An aspartate stands out in this site, its charged side chain set beside a largely nonpolar patch formed by two helices. It belongs to the target, a CBS domain-containing protein from Alphaproteobacteria.

Target sequence: MSLKEDYEMRVSECMSRQVRTVSPEQSLQDAARVMLDEDIGALVVGSEQDVAGILTDRDIAVRAVAMGRGPDAKVSEVMSAGDIVVAYDDQDLDEVAVMMADRKVRRVPVLERASGRLAGVLSLGDLARTDSDTAEVAVAGVSEAGGEHSQSSDGASGQAM

The starting design was a helical minibinder of 68 residues: SEEAEEEREELMEEFEFFKEIFQRAIKTMEEEVIDPDDEEFKEDLEEIGEIKEAFKRRYKEALEELEQ

In silico complex, binder last:
């Protein structure tokens, strides 16, 4: 008995609340240690009040190696600059999945609408566990040939375009 | 000499750091994949593997230079 009903899933119901931040001035080693200790693959760069971007384990591995940087390099040297893509806790999940597909991002920070504070992170993995139809929409947009894969976007997380 | 041994140890620590991060990045990609038969996922996984092998070669060469 499944009443798919008039109730739409909201981002806050699906997002990962285990979100950690890292300062742009911290080292890649510090960031990686947080990822290991918390068993997470991405950190929000900035603070709960001022989100600047997302840093992933792939960013550290690929970009630091390409730039010839060691573990002491700063997060800011590896992260992408530019406008970030965010979602809000009270948005419909379907709406955000379409936006993730359009912007070709695999993760977005989630802000609490009333305060503007960081509340979580929504990933393609979160979508898949909650609503496979919605996840398929997001993946289709992200997987388009010649887009994200062909240049600066990483496959593990979204970034500003 | 002690200076050469210190440089070797630092290089080995750096190698292990990145090796662990590559392993973690691949784990994350595999955990988040929705369709593992997707061609772009397979291409991404192959690409990060190639970058990892290039990184290993670079460190192997650097260690050999320290031995002269």
């Amino acid at each position: 008995m499944s009443l798919k009903e008039d109730y739409e899933m909201r981002v806050s119901e699906c997002m990962s609340r285990q979100v950690r931040t890292v300062s742009p001035e911290q080292s890649l080693q510090d960031a990686a240690r947080v990822m290991l200790d918390e068993d997470i693959g991405a950190l929000v760069v900035g603070s709960e009040q001022d989100v600047a971007g997302i840093l992933t384990d792939r960013d550290i591995a690929v970009r630091a190696v390409a730039m010839g940087r060691g573990p002491d390099a700063k997060v800011s040297e590896v992260m992408s600059a530019g406008d970030i893509v965010v979602a809000y806790d009270d948005q419909d999940l379907d709406e955000v999945a379409v936006m993730m597909a359009d912007r070709k991002v695999r993760r977005v920070p989630v802000l609490e609408r009333a305060s503007g504070r960081l509340a979580g992170v929504l990933s393609l993995g979160d979508l898949a566990r909650t609503d496979s139809d919605t996840a398929e929409v997001a993946v289709a947009g992200v997987s388009e040939a010649g887009g994200e894969h062909s240049q600066s976007s990483d496959g593990a997380s979204g970034q500003a375009m | 000499s002690e200076e050469a041994e210190e440089e070797r140890e630092e290089l080995m620590e750096e190698f292990e750091f990145f090796k662990e991060i590559f392993q973690r990045a691949i784990k994350t990609m595999e955990e988040e994949v929705i369709d593992p038969d997707d061609e772009e996922f397979k291409e991404d996984l192959e690409e990060i593997g190639e970058i990892k092998e290039a990184f290993k070669r670079r460190y192997k060469e650097a260690l050999e230079e320290l031995e002269q």

Each round applied edits to the parent, the best binder up to that point. The structures and binding effects described here may be plausible, but all were computed, not measured.

## Round 1: F22

The edit F22→M, in the binder's first helix, gave a predicted loss. Methionine met target A61 and V65 just as phenylalanine had, while binder I34 lost contact with target A128. A more flexible side chain may have fitted less firmly, but the local contacts did not explain the result.

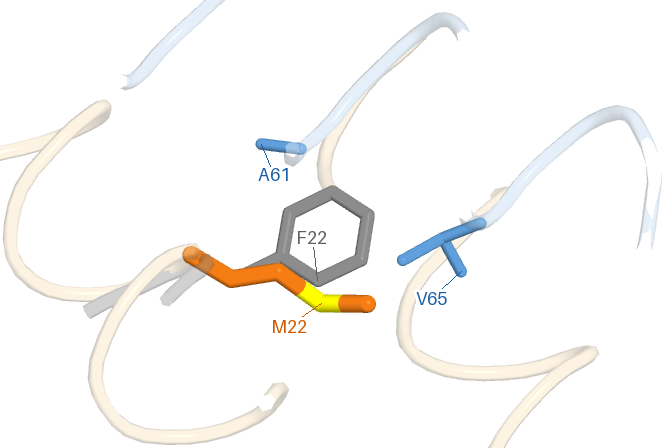
F22→M beside target A61 and V65, with the old side chain gray, the new one orange and target residues blue. Each close-up shows one of several predicted models, with close polar atoms joined by dashes; only those that persist from model to model count as bonds in the text.

## Round 2: F17, A25 and I34

The calculation strongly disfavored F17→Y/A25→F/I34→Q. In the parent, F17 lay among target L28, Q29, A32, I60 and P71, A25 against target D57 and R58, and loop residue I34 against target A128 and V139. The variant could not be placed reliably. Crowding at position 25 was one possible cause, though no edit was isolated.

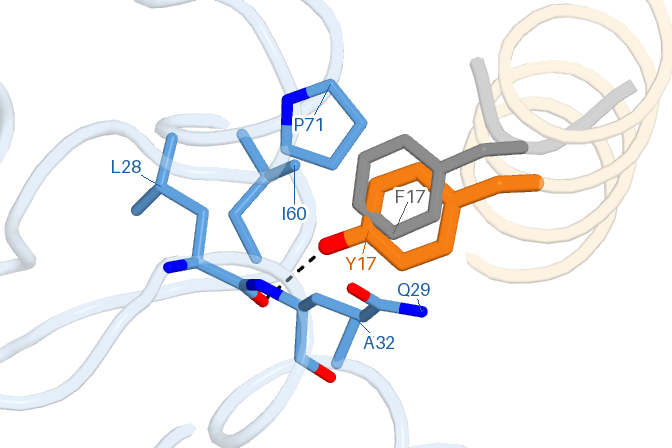
F17→Y with target L28, Q29, A32, I60 and P71.

## Round 3: E43 and I48

With E43→R/I48→M, both in the second helix, predicted binding was essentially unchanged, and the parent stayed. Position 43 made no lasting target contact with either charge. M48 kept isoleucine's contact with target V62 and also reached target R58, to no evident benefit.

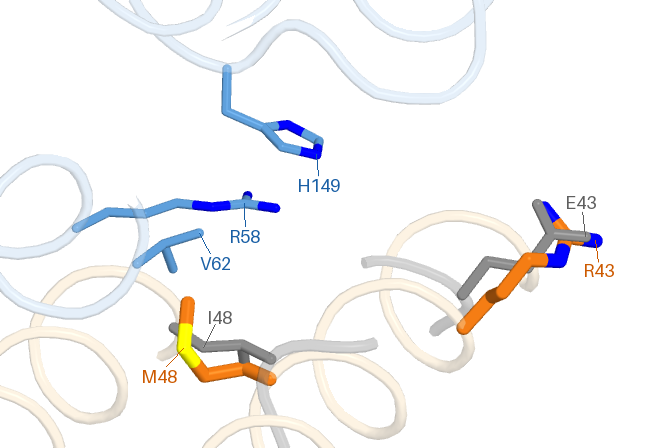
E43→R/I48→M with target R58, V62 and H149.

## Round 4: T28 and E43

The modelled interaction got weaker with T28→K/E43→Q. Position 28, in the first helix, exchanged a hydrogen bond to target D57 for a salt bridge to target D39. Since position 43 again had no steady partner, that exchange was the likelier cause.

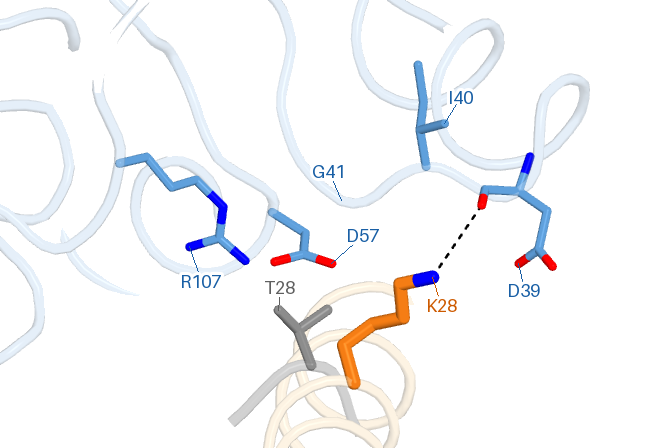
T28→K with target D39, D57 and R107.

## Round 5: A25 and D44

A25→M/D44→A was expected to be a weaker binder. Methionine extended alanine's contacts to target A61 and V62, but binder I48 and I51 lost their hold on V62, suggesting that it displaced its own neighbors. The edit at 44 also removed faint contacts with target R58 and R106.

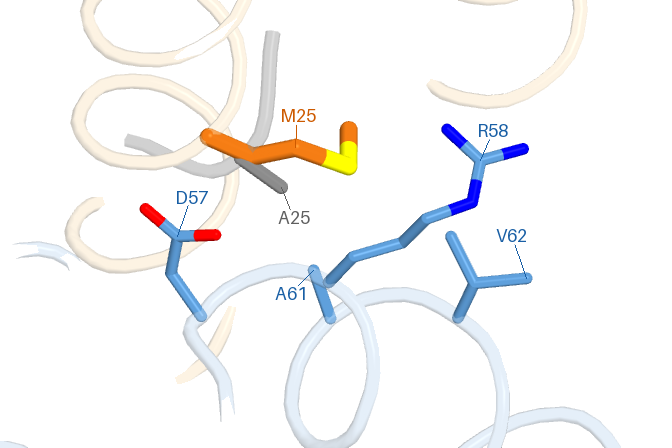
A25→M with target D57, R58, A61 and V62.

## Round 6: R24 and R58

A large predicted loss followed R24→W/R58→S. In the first helix, tryptophan reached target L36 and kept the hydrogen bond to the target I40 backbone, but gave up the salt bridge to target D39. In the second, serine lost binder R58's hydrogen bond to the target V65 backbone. Either change could have mattered.

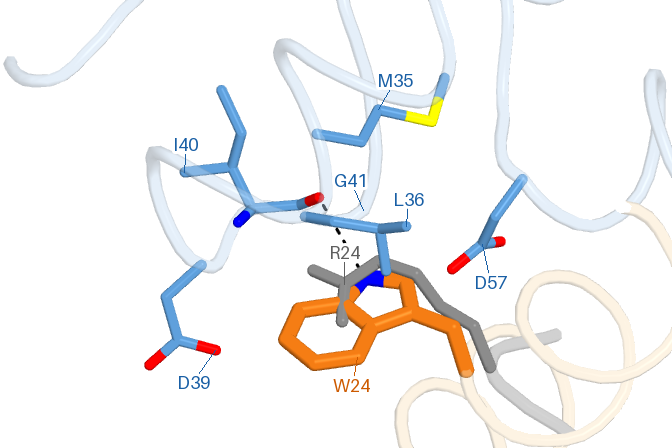
R24→W with target L36, D39, I40 and D57.

## Round 7: F17, E20 and I34

F17→L/E20→G/I34→K was favored by the calculation and became the parent. Leucine kept target Q29 and A32 but traded L28, I60 and P71 for R33 and L36. G20 grazed target L36, where glutamate had lacked a steady partner, and K34 only brushed target E136 and V139.

Elsewhere, binder I21 gained target M35 and binder E32 paired with target R106, while binder T28 lost its bond to D57. The first helix may have settled better against the nonpolar patch, but the credit could not be divided.

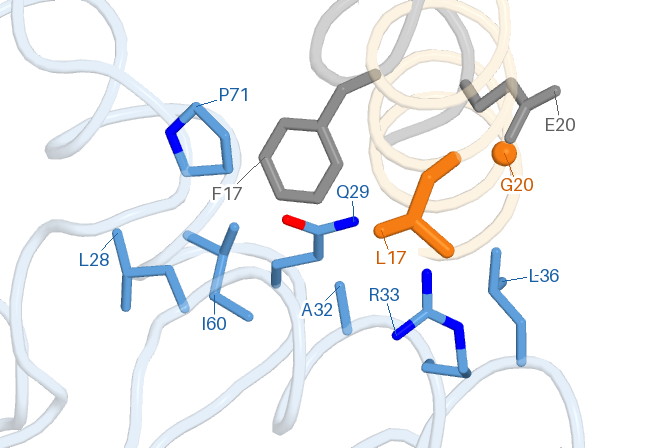
F17→L/E20→G with target Q29, A32, R33 and L36 among their surroundings.

## Round 8: R24 and T28

R24→L/T28→N brought a predicted gain, and both edits were carried forward. Arginine had formed salt bridges with target D39 and D57; leucine instead rested on target M35, L36 and D57. Asparagine restored a hydrogen bond to D57, and binder K27 paired with D39. Plausibly, this covered nonpolar surface while leaving both aspartates with polar partners.

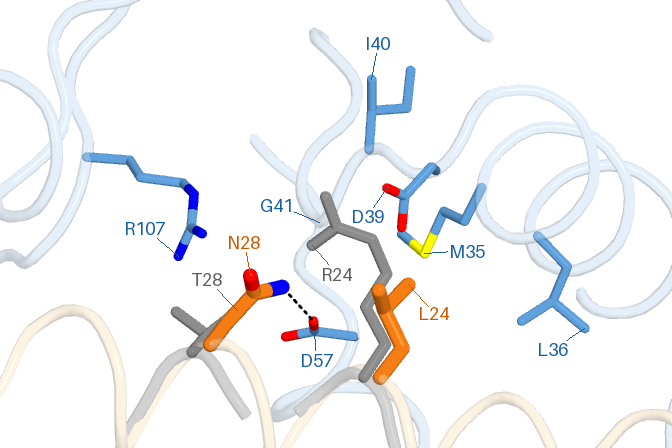
R24→L/T28→N with target M35, L36, D39 and D57.

## Round 9: L24 and K27

L24→R/K27→F made the modelled interaction much weaker. Arginine recovered its salt bridges to target D39 and D57 but abandoned leucine's contacts with target M35 and L36. Phenylalanine, a helical turn along, lost lysine's bridge to D39 and found no steady replacement. Both edits may have contributed.

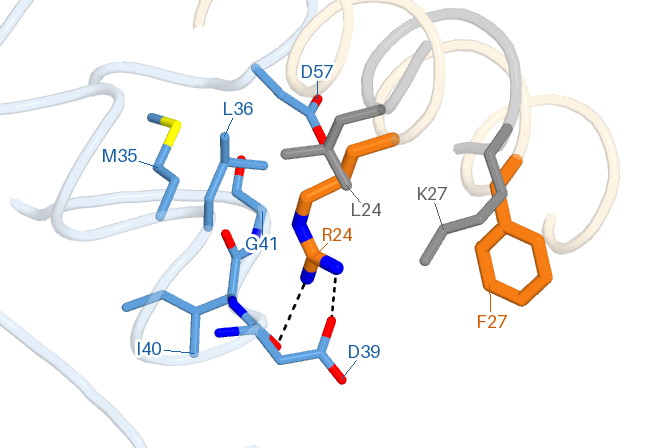
L24→R/K27→F with target M35, L36, D39 and D57.

## Round 10: L24, E32 and I48

The calculation disfavored L24→R/E32→D/I48→L. Arginine again took the aspartates in place of target M35 and L36, and binder K27 lost its bridge to D39. The shorter D32 let go of target R106, R107 and L124, while position 48 stayed marginal. Together with round 9, this suggested a preference for leucine at 24 without isolating it.

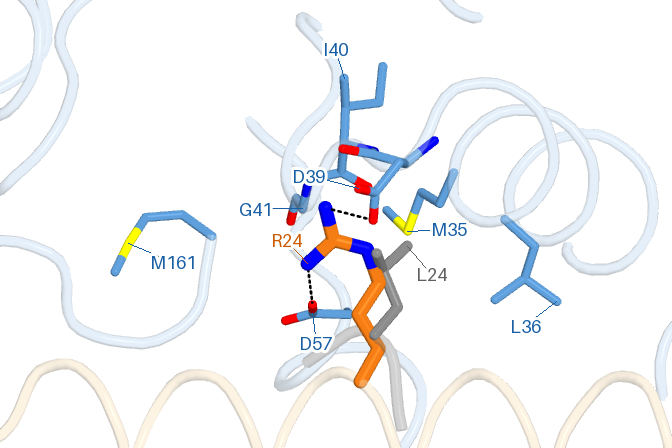
L24→R with target M35, L36, D39, I40 and D57.

## Round 11: F22

F22→L was expected to be a stronger binder, and it replaced the parent. Leucine kept target A61 but released V65, which binder I51 now contacted. A compact, branched side chain may have let the second helix approach in a way that methionine, tried on an earlier parent, had not.

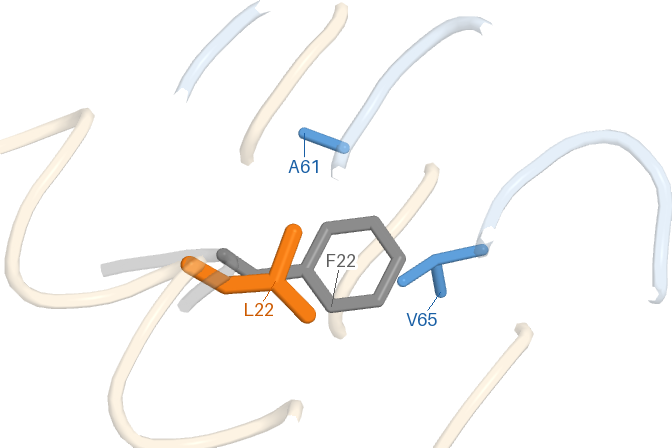
F22→L beside target A61 and V65.

## Round 12: I21, A25 and K34

For I21→Y/A25→R/K34→Y, the predicted loss was large. No trustworthy placement emerged. In the parent, I21 nestled among target A32, M35, L36, D57 and I60, and A25 sat against D57, whereas K34 was peripheral. Enlarging the two closely fitted residues probably overfilled the interface.

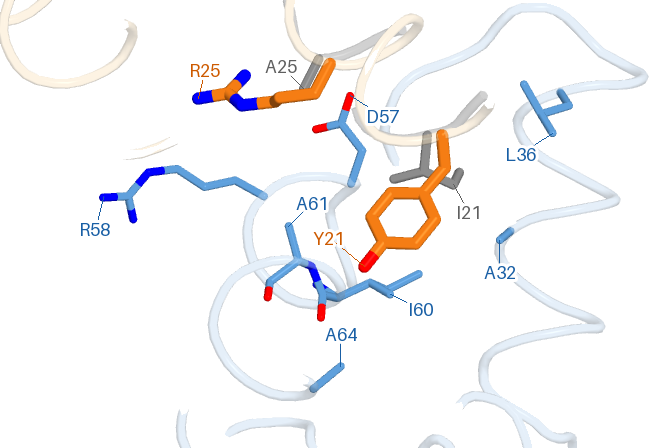
I21→Y/A25→R with target A32, L36, D57, R58 and I60.

## Round 13: L22, E32 and D38

L22→R/E32→D/D38→E was heavily disfavored by the calculation, which left the binding arrangement uncertain. The parent's L22 had touched target A61, its E32 had paired with target R107, and its loop residue D38 had met target G158. A charge forced into the nonpolar setting of position 22 was the leading suspect, though unproven.

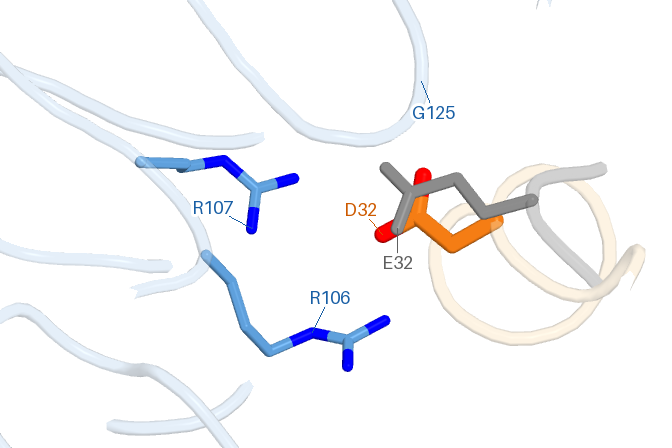
E32→D, with the variant laid onto the parent's pose, near target R106, R107 and G125.

## Round 14: D44 and F55

The modelled interaction weakened sharply with D44→P/F55→V. Proline lost aspartate's salt bridge to target R58 and, lacking a backbone amide hydrogen, may also have disturbed the second helix. Valine still reached target V65, though with a smaller side chain, and binder F18 lost target I60.

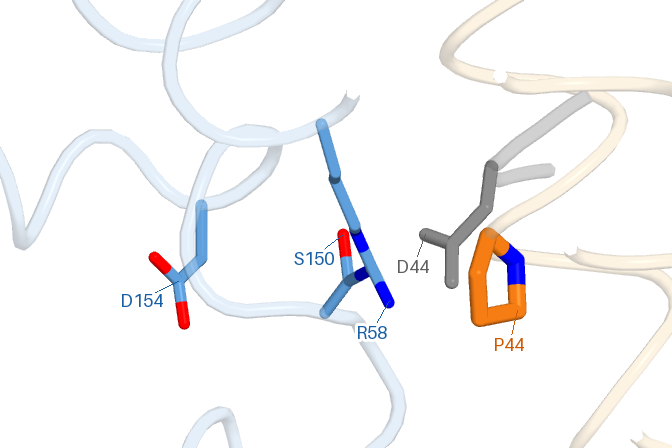
D44→P with target R58, S150 and D154.

## Round 15: E32

On its own, E32→D left predicted binding about level and was not kept. Aspartate retained the salt bridge to target R107 and added one to R106. Either acid seemed adequate here, which pointed to the accompanying edits as the trouble in rounds 10 and 13.

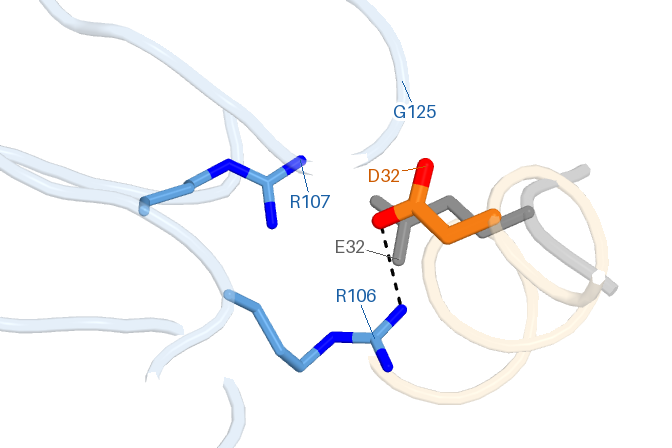
E32→D with target R106, R107 and G125.

## Round 16: F18

The calculation was indifferent to F18→Y, so the parent stood. This first-helix ring still lay against target I60, V65, G70 and P71, and the new hydroxyl bonded to the backbone of target R69 and G70. Those bonds may only have repaid the cost of taking the hydroxyl out of water.

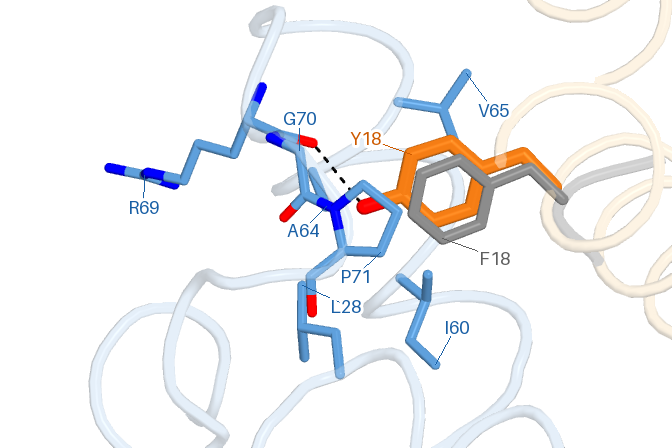
F18→Y with target I60, V65, R69, G70 and P71.

## Round 17: E32 and I48

E32→D/I48→L produced no clear predicted gain or loss and was not adopted. The binder shifted: D32 kept target R107, touched L124 and bonded to the G125 backbone, while binder D44 paired with target R106. Leucine, like isoleucine, merely skimmed target R58, A61 and V62. The added contacts brought no computed advantage.

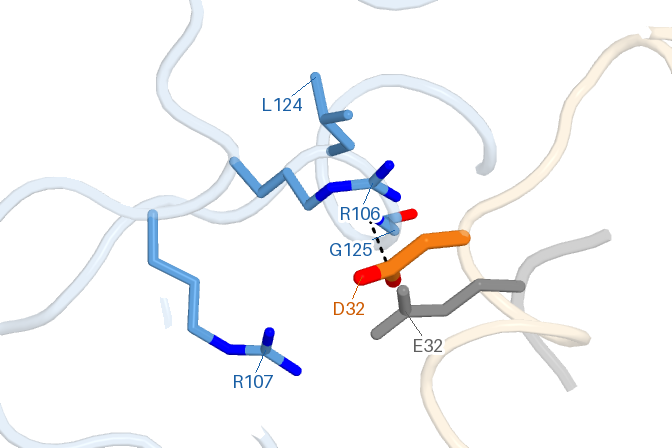
E32→D with target R106, R107, L124 and G125.

## What the predictions favor

The best design came from round 11 and carried F17→L/E20→G/F22→L/R24→L/T28→N/I34→K. It was expected to be a much stronger binder than the starting design, and its interface was modelled with confidence.

Final sequence: SEEAEEEREELMEEFELFKGILQLAIKNMEEEVKDPDDEEFKEDLEEIGEIKEAFKRRYKEALEELEQ

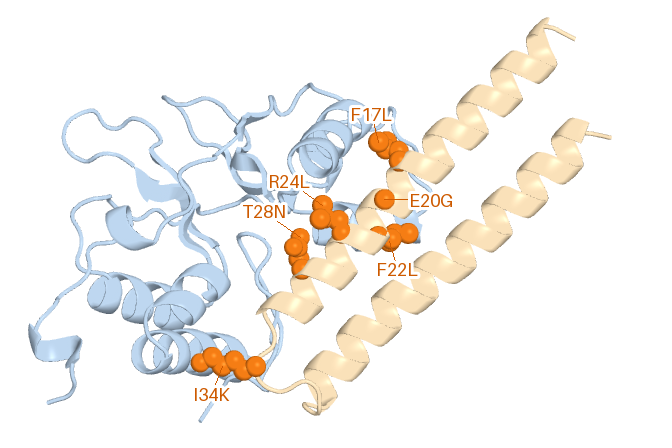
The final complex, with the target pale blue, the binder pale orange and side chains that differ from the start as orange spheres.

The predictions favor a nonpolar face of moderately sized side chains on the binder's first helix: leucine at 17, 22 and 24, isoleucine at 21 and alanine at 25, covering the target around A32, M35, L36, I60 and A61. Of these choices, only leucine at 22 was tested alone. Position 18 accepts phenylalanine or tyrosine, and binder I51 and F55 cover target V65 from the second helix.

Around that core, the favored design supplies matched polar partners: K27 for target D39, N28 for target D57, an acid at 32 for target R107, D44 and E47 for target R58, and binder R58 for the target V65 backbone.

Mostly on the evidence of combined edits, the predictions argue against bulk at 21 or 25, arginine at 22, a return to arginine at 24, lysine at 28 and proline in the second helix. They also give little reason to chase extra polar bonds at 18 or 32, which left modelled binding about where it was.